# Mutating a helical minibinder against a glycosyl transferase domain

Our target was a glycosyl transferase family 28 C-terminal domain-containing protein from Lactobacillales. The site of interest was a largely hydrophobic surface formed by several helices, with a polar loop along one edge.

Target sequence: MIFVTVGSQKFQFNRLIKMVDKFIEDGKISDNEVIGQIGSCSYEPKNFKTKKFYEKIFINELYDKADIIITHGGTGSIISALERNKKVIVIPRESKYGEHVDDHQFQITKLFVELNYCFEATDEESFSRCLARISEHKFSKFKSNNDFFFSNLLNLINSESV

Starting design, a 90-residue minibinder: MSLKEKRKKLFEILDKGEKLAEEILEENLIKDAEKIKEFEKVLDEFNEFVEENPGIMKSDPEDQKEVKELRKKLAEFFIIAVKYNIAMNQ

Predicted complex (target, then binder):
């Protein structure tokens, strides 16, 4: 099972959703089950199930069931996957496409890629390469020495203004 | 304590923790039990303060700059906390 998420923020990220949809249509993703959380994205994919938002209990079940997480690079999404030893591909937002870029999430994503915790894909060519390699790649395992601290810190980082 | 005072206190906790973690990593003190205990006390202080003060990141239009600066500090602290965590696992 593949879980695709752009998180729960209000920002559009149709490019990620369209890329996954196209890759399923072209047979480049052959998994029997692909489930997405598309947030406020206006594009509705044709080839996989999505909801705008999932309740917390159900989102945790999706993280538990997934073999691969495809994410926009939200720090909470990455850590949720890594704590469960899941394989992660990050497709980051880019300002050249008019997408909202969060500099801190970008810096954290770069660190995690450098440490071999996840892959990053910036276009269709790199995404295809990530998919081809992900089943056999040996990622570093993230071990938290203080889960309570990291959970609290991430909740504050990811909290939204009212 | 006002929300502004709570955020200032949280910023001070984060700053203390960041400086300790930088010292431990830069001076290779990961086996110095006294320095490790000192840092872990700051993590406990952070956890306790955050749990006692829900809504500390909730902002009105008037304090959005303050909350953005605090979010930046939290992200910087997260980066060094990950580095510290990796060093402690070696």

At the outset, the binder's second helix lay along the target's Phe148, Phe149, Asn152 and Leu156. Its third helix ran from the target's His104 and Ile157, past Phe112 and Phe150, to the loop holding Lys143 and Asn145.

Every structure and verdict here came from a prediction model's assessment of the interface, and none was measured at the bench. Each trial mutated the best design so far, which we will call the parent. Mutated positions always belong to the binder.

## Trial 1: L43Q

We began with L43Q, in the second helix, and the modelled interaction got stronger. Leu43 had simply rested against the target's Phe149. Glutamine kept that contact and added a hydrogen bond to the target's Asn146, although the binder's Asn47 left Phe149 and its Asn89 lost a bond to Asn145.

Why might glutamine fit here? Its methylene groups can lie against a ring while its amide reaches a polar neighbour, a useful combination at the edge of a hydrophobic patch. This variant became the parent.

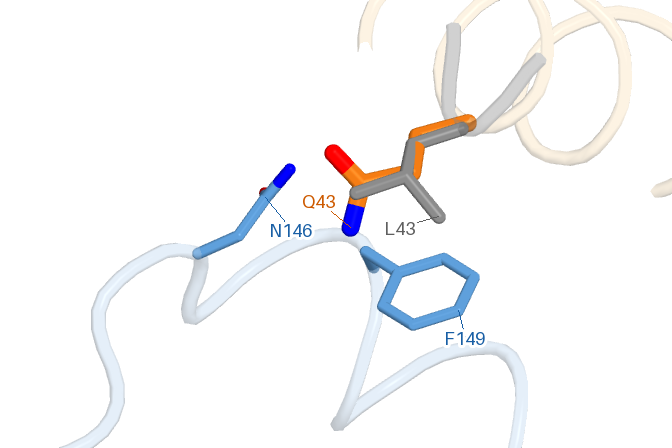
L43Q beside the target's Asn146 and Phe149, with the old side chain in gray, the new one in orange and target residues in blue. Each close-up shows one of several predicted models, with close polar atoms joined by dashes; the text counts only contacts that most of the models share.

## Trial 2: F46Y and K58M

F46Y and K58M together were predicted to be harmless, but brought no gain. In the second helix, Tyr46 kept phenylalanine's contacts with the target's Phe149, Asn152 and Leu153, lost Leu156, and formed a hydrogen bond to the Asn152 backbone. In the following loop, Lys58 had touched the target's Glu160, whereas Met58 touched Val162. The binder's Asn89 also recovered its bond to Asn145. These exchanges may have balanced out, and the parent stayed.

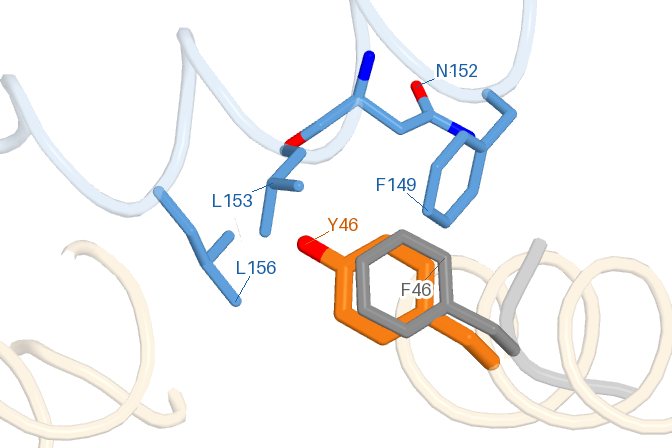
F46Y with the target's Phe149, Asn152, Leu153 and Leu156.

## Trial 3: N85E

Next came N85E, in the third helix, which was predicted to be very harmful. Asn85 had hydrogen-bonded to the target's backbone at Lys143 and Asn145 while nestling against Ser144 and Phe150. With glutamate, the model could no longer place the binder reliably, so we have no new contacts to inspect.

Asparagine can both donate and accept hydrogen bonds, which suits an exposed stretch of backbone. Glutamate is longer, charged and normally only an acceptor, so it probably could not fill that role. We kept Asn85.

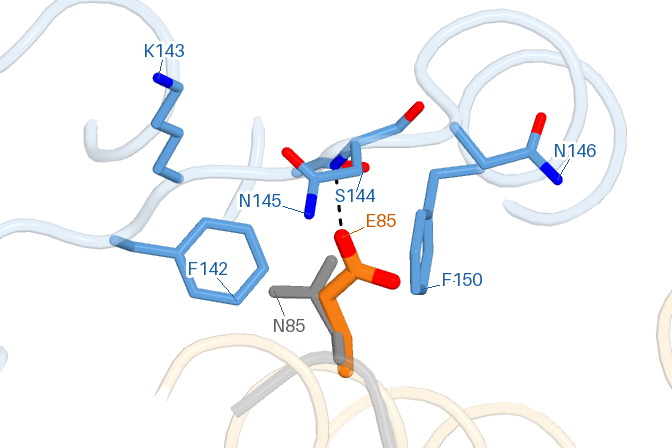
N85E at the target segment from Phe142 to Asn146, with Phe150 also drawn.

## Trial 4: I86A

One position along, I86A outperformed the parent in silico by a wide margin. Ile86 had touched the target's Leu115 and Tyr117, and alanine retained only Leu115. Elsewhere, the binder's Gln43 settled against Asn146 and its Asn47 returned to Phe149, while its Asn85 lost some packing on Asn145.

The contacts alone do not explain so large a gain. Perhaps the branched isoleucine crowded this end of the interface, and alanine, which also favors helices, let the binder sit more comfortably. I86A was carried forward.

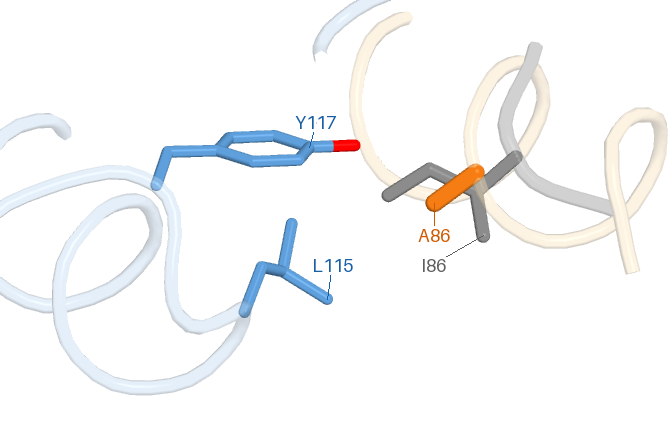
I86A facing the target's Leu115 and Tyr117.

## Trial 5: L10F and F78Q

With L10F and F78Q, the modelled interaction became much weaker. In the first helix, Phe10 made firmer contact with the target's Leu156, which leucine had only grazed. In the third, Phe78 had filled a pocket lined by the target's Thr75, Ile108, Phe112, Phe150, Leu153, Leu154 and Ile157. Gln78 reached only Leu153 and Ile157, and the binder's Arg71, Lys72 and Leu74 lost contacts too.

Putting an amide in that greasy pocket was the likelier cause, although the mutations were not tested separately. Neither was kept.

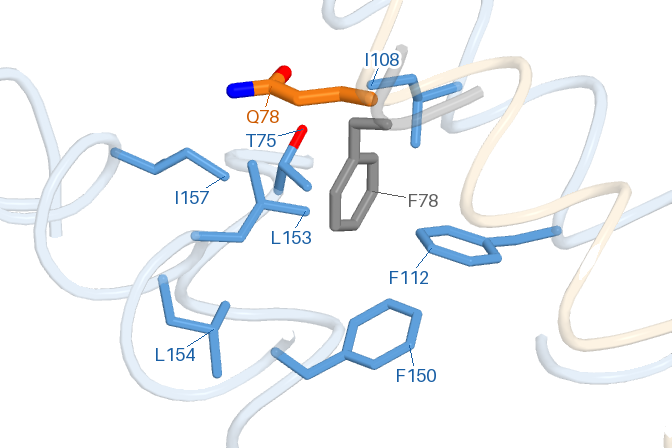
F78Q among target residues including Ile108, Phe112, Phe150, Leu153 and Ile157.

## Trial 6: K58I

K58I made no real difference in silico. Lysine at this loop position only brushed the target's Glu160, and isoleucine did the same. Opposite charges near each other might suggest a salt bridge, but this pair apparently contributed little. The parent was unchanged.

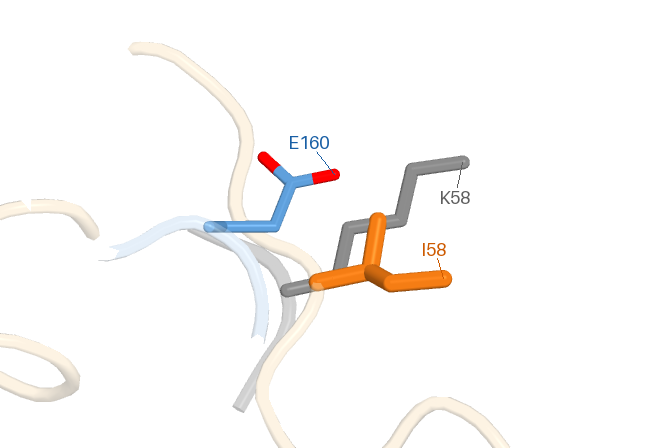
K58I near the target's Glu160.

## Trial 7: N47Y

Back in the second helix, N47Y underperformed the parent in silico. Asn47 had touched the target's Phe148 and Phe149 and hydrogen-bonded to Asn152. Tyrosine lay against Phe148 and Asn152, but lost both the bond and the Phe149 contact. Even among aromatic neighbours, a short, well-placed amide seemed more useful than another ring, and Asn47 stayed.

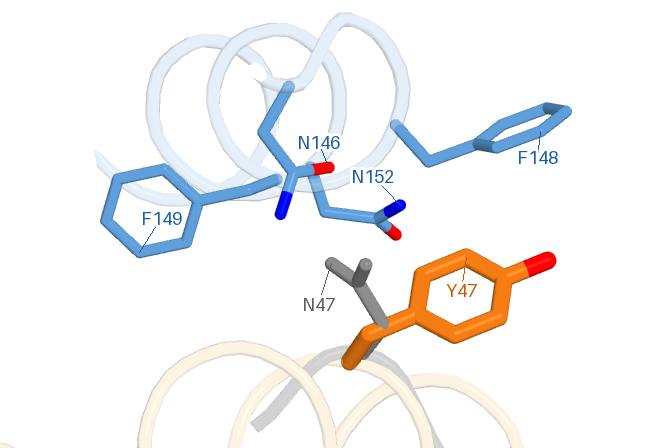
N47Y with the target's Asn146, Phe148, Phe149 and Asn152.

## Trial 8: L14V and R71Y

The pair L14V and R71Y was predicted to be helpful. Position 14, in the first helix, had no lasting contact with the target as either residue. In the third helix, Arg71 had bonded to the target's backbone at Leu156 and Ile157. Tyr71 instead lay against Ile157 and Asp102 and hydrogen-bonded to Asp102. The binder's Leu74 lost contact with Ile157, and its Gln43 packed less on Asn146.

Tyrosine offers a ring for a hydrophobic neighbour and a hydroxyl for an acidic one, which could explain the gain. An indirect effect of Val14 remained possible, however. Both mutations entered the parent.

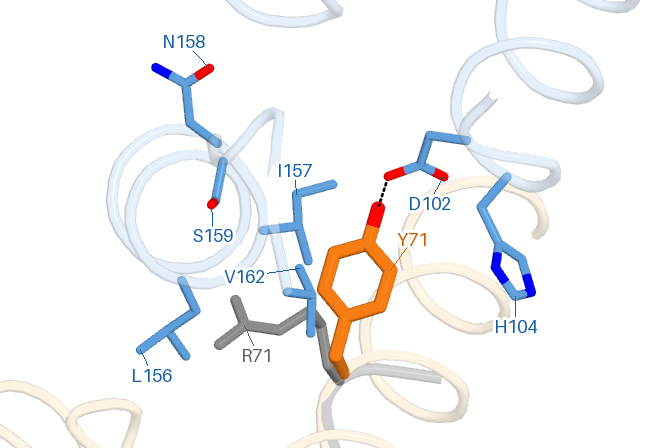
R71Y with target residues including Asp102, His104, Leu156 and Ile157.

## Trial 9: N89W

When N89W was introduced near the binder's C-terminus, the modelled interaction weakened. Asn89 had bonded to the target's Asn145 and to the Lys143 backbone. Tryptophan kept the backbone bond and leaned on Lys143, but lost Asn145. The binder's Asn85 also lost a bond to Asn145, and its Gln43 switched from Asn146 to Asn145.

Trial 1 had improved despite losing the bond between Asn89 and Asn145, so the wider disturbance by a bulky ring seems the better explanation. We retained Asn89.

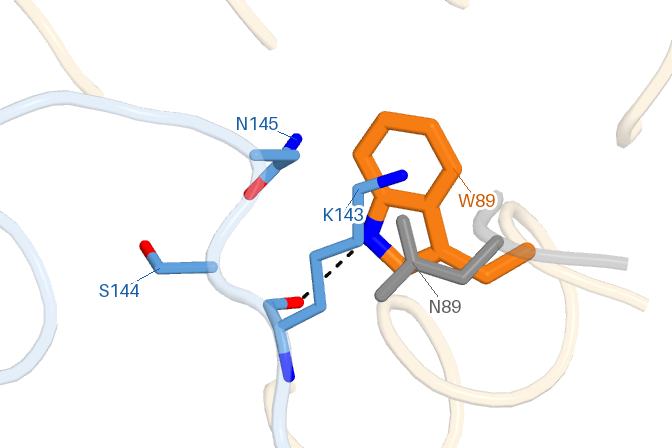
N89W beside the target's Lys143, Ser144 and Asn145.

## Trial 10: M57K

The loop mutation M57K was predicted to be neutral. Like methionine, lysine rested on the target's Leu156, presumably through its long aliphatic stem, and it added a hydrogen bond to the Asn155 backbone. An exposed bond must compete with water, which may be why this one brought no benefit. Met57 remained.

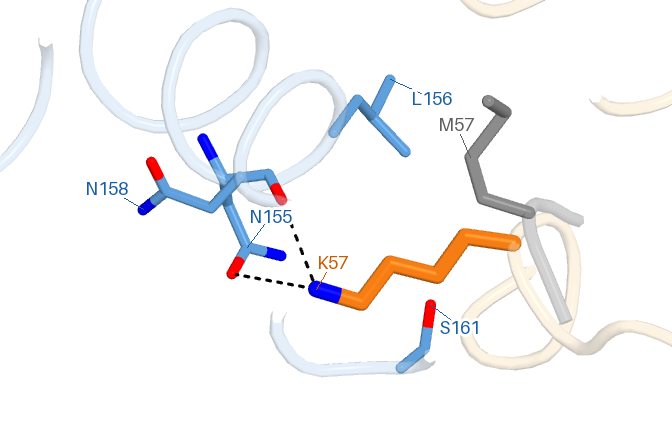
M57K with the target's Asn155, Leu156, Asn158 and Ser161.

## Trial 11: G17L and N47Q

Combining G17L with N47Q made the design underperform badly in silico. Gly17, in the first helix, had made no steady contact, whereas leucine reached the target's Phe149. Gln47 still touched Phe148 but lacked asparagine's bond to Asn152. The binder's Glu51 also lost its bond to Asn152, and its Ala81 came away from Phe149.

Both replacements of Asn47 had thus lost the same hydrogen bond. Yet Leu17 might also have crowded the packing around Phe149, so we cannot apportion the damage. Both mutations were dropped.

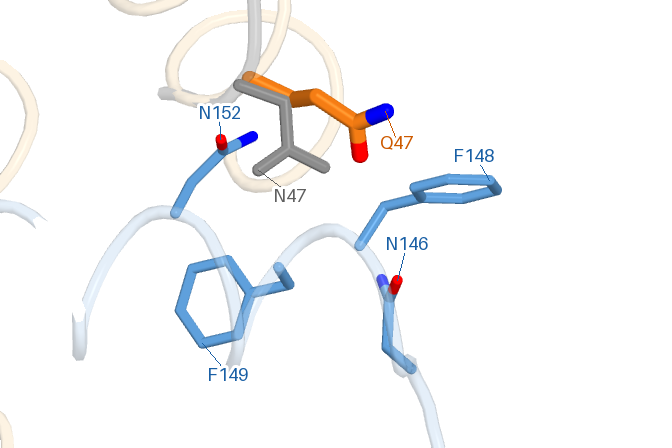
N47Q with the target's Asn146, Phe148, Phe149 and Asn152.

## Trial 12: Q43R and L74Q

Q43R with L74Q was predicted to be severely harmful. In the parent, Gln43 had bonded to the target's Asn146 and touched Phe149, while Leu74, in the third helix, had covered Leu153 and Leu156. The variant yielded no trustworthy binding arrangement.

Arginine brought length and charge to an amide's place, and glutamine brought polarity to a hydrophobic contact. Either could have been responsible, and the parent stood.

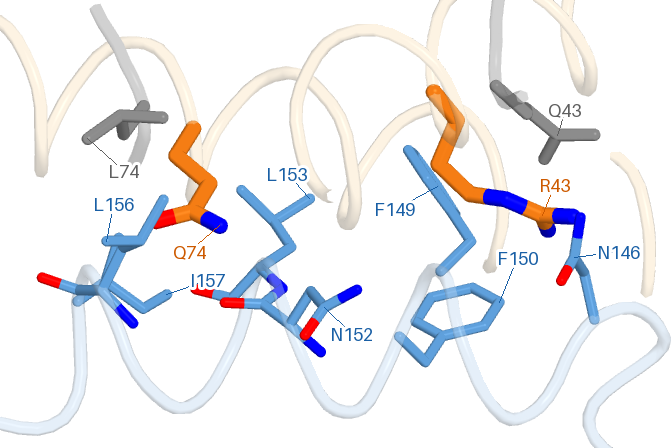
L74Q and Q43R overlaid on the parent's pose, with target residues including Asn146, Phe149, Leu153 and Leu156.

## Trial 13: I79Y

I79Y left the modelled interaction about as strong as before. The binder's Ile79, in the third helix, had touched only the target's Ile108, and tyrosine extended to Gln107 and Leu111 as well. There was apparently room for a ring here, but covering more surface earned nothing, so isoleucine stayed.

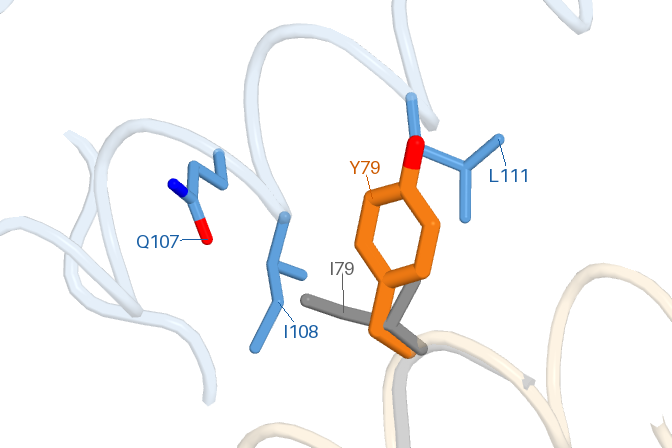
I79Y against the target's Gln107, Ile108 and Leu111.

## Trial 14: Q43L and F78Y

A variant carrying Q43L and F78Y underperformed in silico. Leu43 kept the target's Phe149 but could not hydrogen-bond to Asn146. Tyr78 preserved most of phenylalanine's pocket contacts, losing only the target's Ile79, and its hydroxyl found no partner on the target.

Undoing the mutation from trial 1 probably cost something, and burying a hydroxyl may have added to that. This pair could not separate the effects, and neither mutation was adopted.

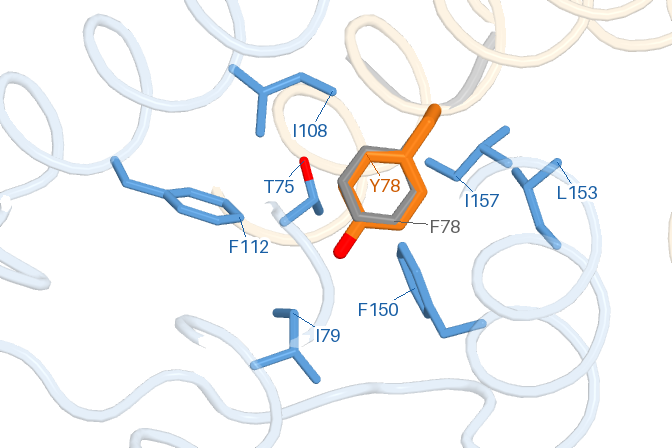
F78Y among target residues including Thr75, Ile79, Ile108, Phe112 and Phe150.

## Trial 15: F77M

On its own, F77M was predicted to be harmful. Methionine touched the same target residues as phenylalanine, Phe149 and Leu153, but its neighbours in the third helix shifted. The binder's Leu74 lost Leu153, Ala81 lost Phe149 and Asn85 lost Phe150. New contacts from its Phe39, Val82 and Asn85 evidently did not compensate. The rigid ring may have organized this patch better than a flexible chain could, and we kept Phe77.

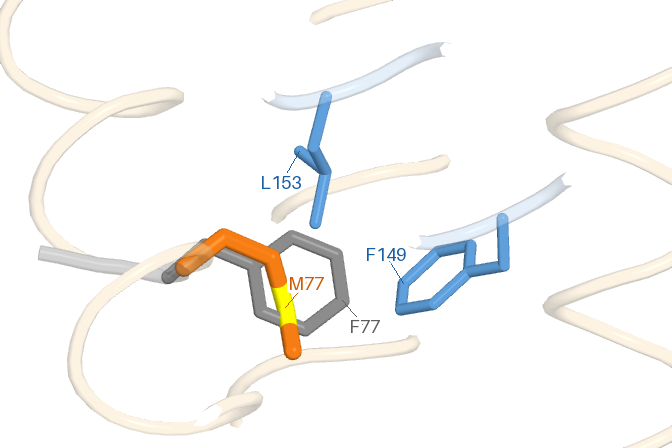
F77M beside the target's Phe149 and Leu153.

## Trial 16: A75L and M88I

With A75L and M88I, both in the third helix, the modelled interaction got weaker. Leu75 added the target's Ile157 to alanine's contact with His104, and Ile88 pressed on Asn145, which methionine had scarcely reached. Meanwhile, the binder's Tyr71 lost its hydrogen bond to Asp102, Gln43 its bond to Asn146, and Asn85 a bond to Asn145, although Asn47 gained one to Asn146.

The closer packing may have displaced useful polar contacts, but neither mutation was isolated. The parent was retained.

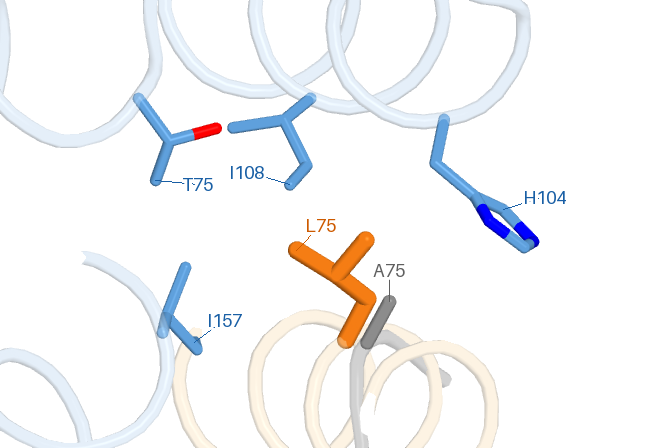
A75L with the target's Thr75, His104, Ile108 and Ile157.

## The resulting design

The best design overall came from trial 8 and carried L14V, L43Q, R71Y and I86A. It far outperformed the starting design in silico, and its interface was predicted with confidence.

Final sequence: MSLKEKRKKLFEIVDKGEKLAEEILEENLIKDAEKIKEFEKVQDEFNEFVEENPGIMKSDPEDQKEVKELYKKLAEFFIIAVKYNAAMNQ

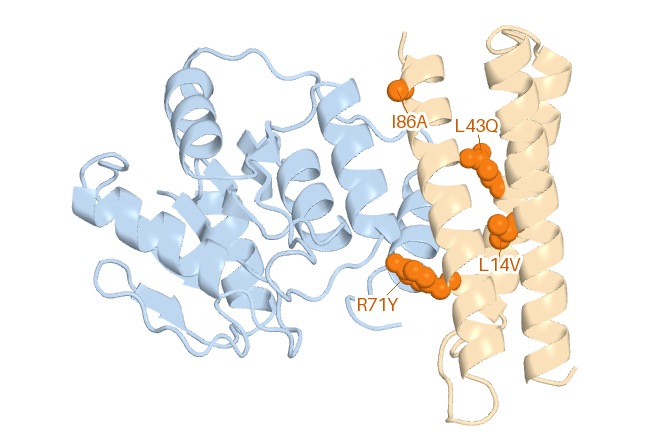
The final complex, with the target in pale blue, the binder in pale orange and side chains that differ from the start as orange spheres.

## What this target wants from a binder

The predictions favor a hydrophobic center. The binder's Phe78 filled the pocket around the target's Ile108, Phe112 and Phe150, while its Phe46, Leu74 and Phe77 covered the helix bearing Phe149, Leu153 and Leu156. Variants with polar replacements at 74 or 78 did worse, though each carried another mutation, and at 77 the ring was preferred to methionine.

Around that center, the predictions favor amides of the right length: the binder's Gln43 for the target's Asn146, Asn47 for Asn152, and Asn85 and Asn89 for the loop at Lys143 and Asn145. They also favor a small alanine at binder position 86 and, less certainly, tyrosine at 71 between the target's Asp102 and Ile157.

Binder positions 57, 58 and 79 tolerated the changes tried without improving. What the predictions discourage is glutamate at 85, large rings at 47 or 89, and added bulk that disturbs the hydrogen bonds along the edge.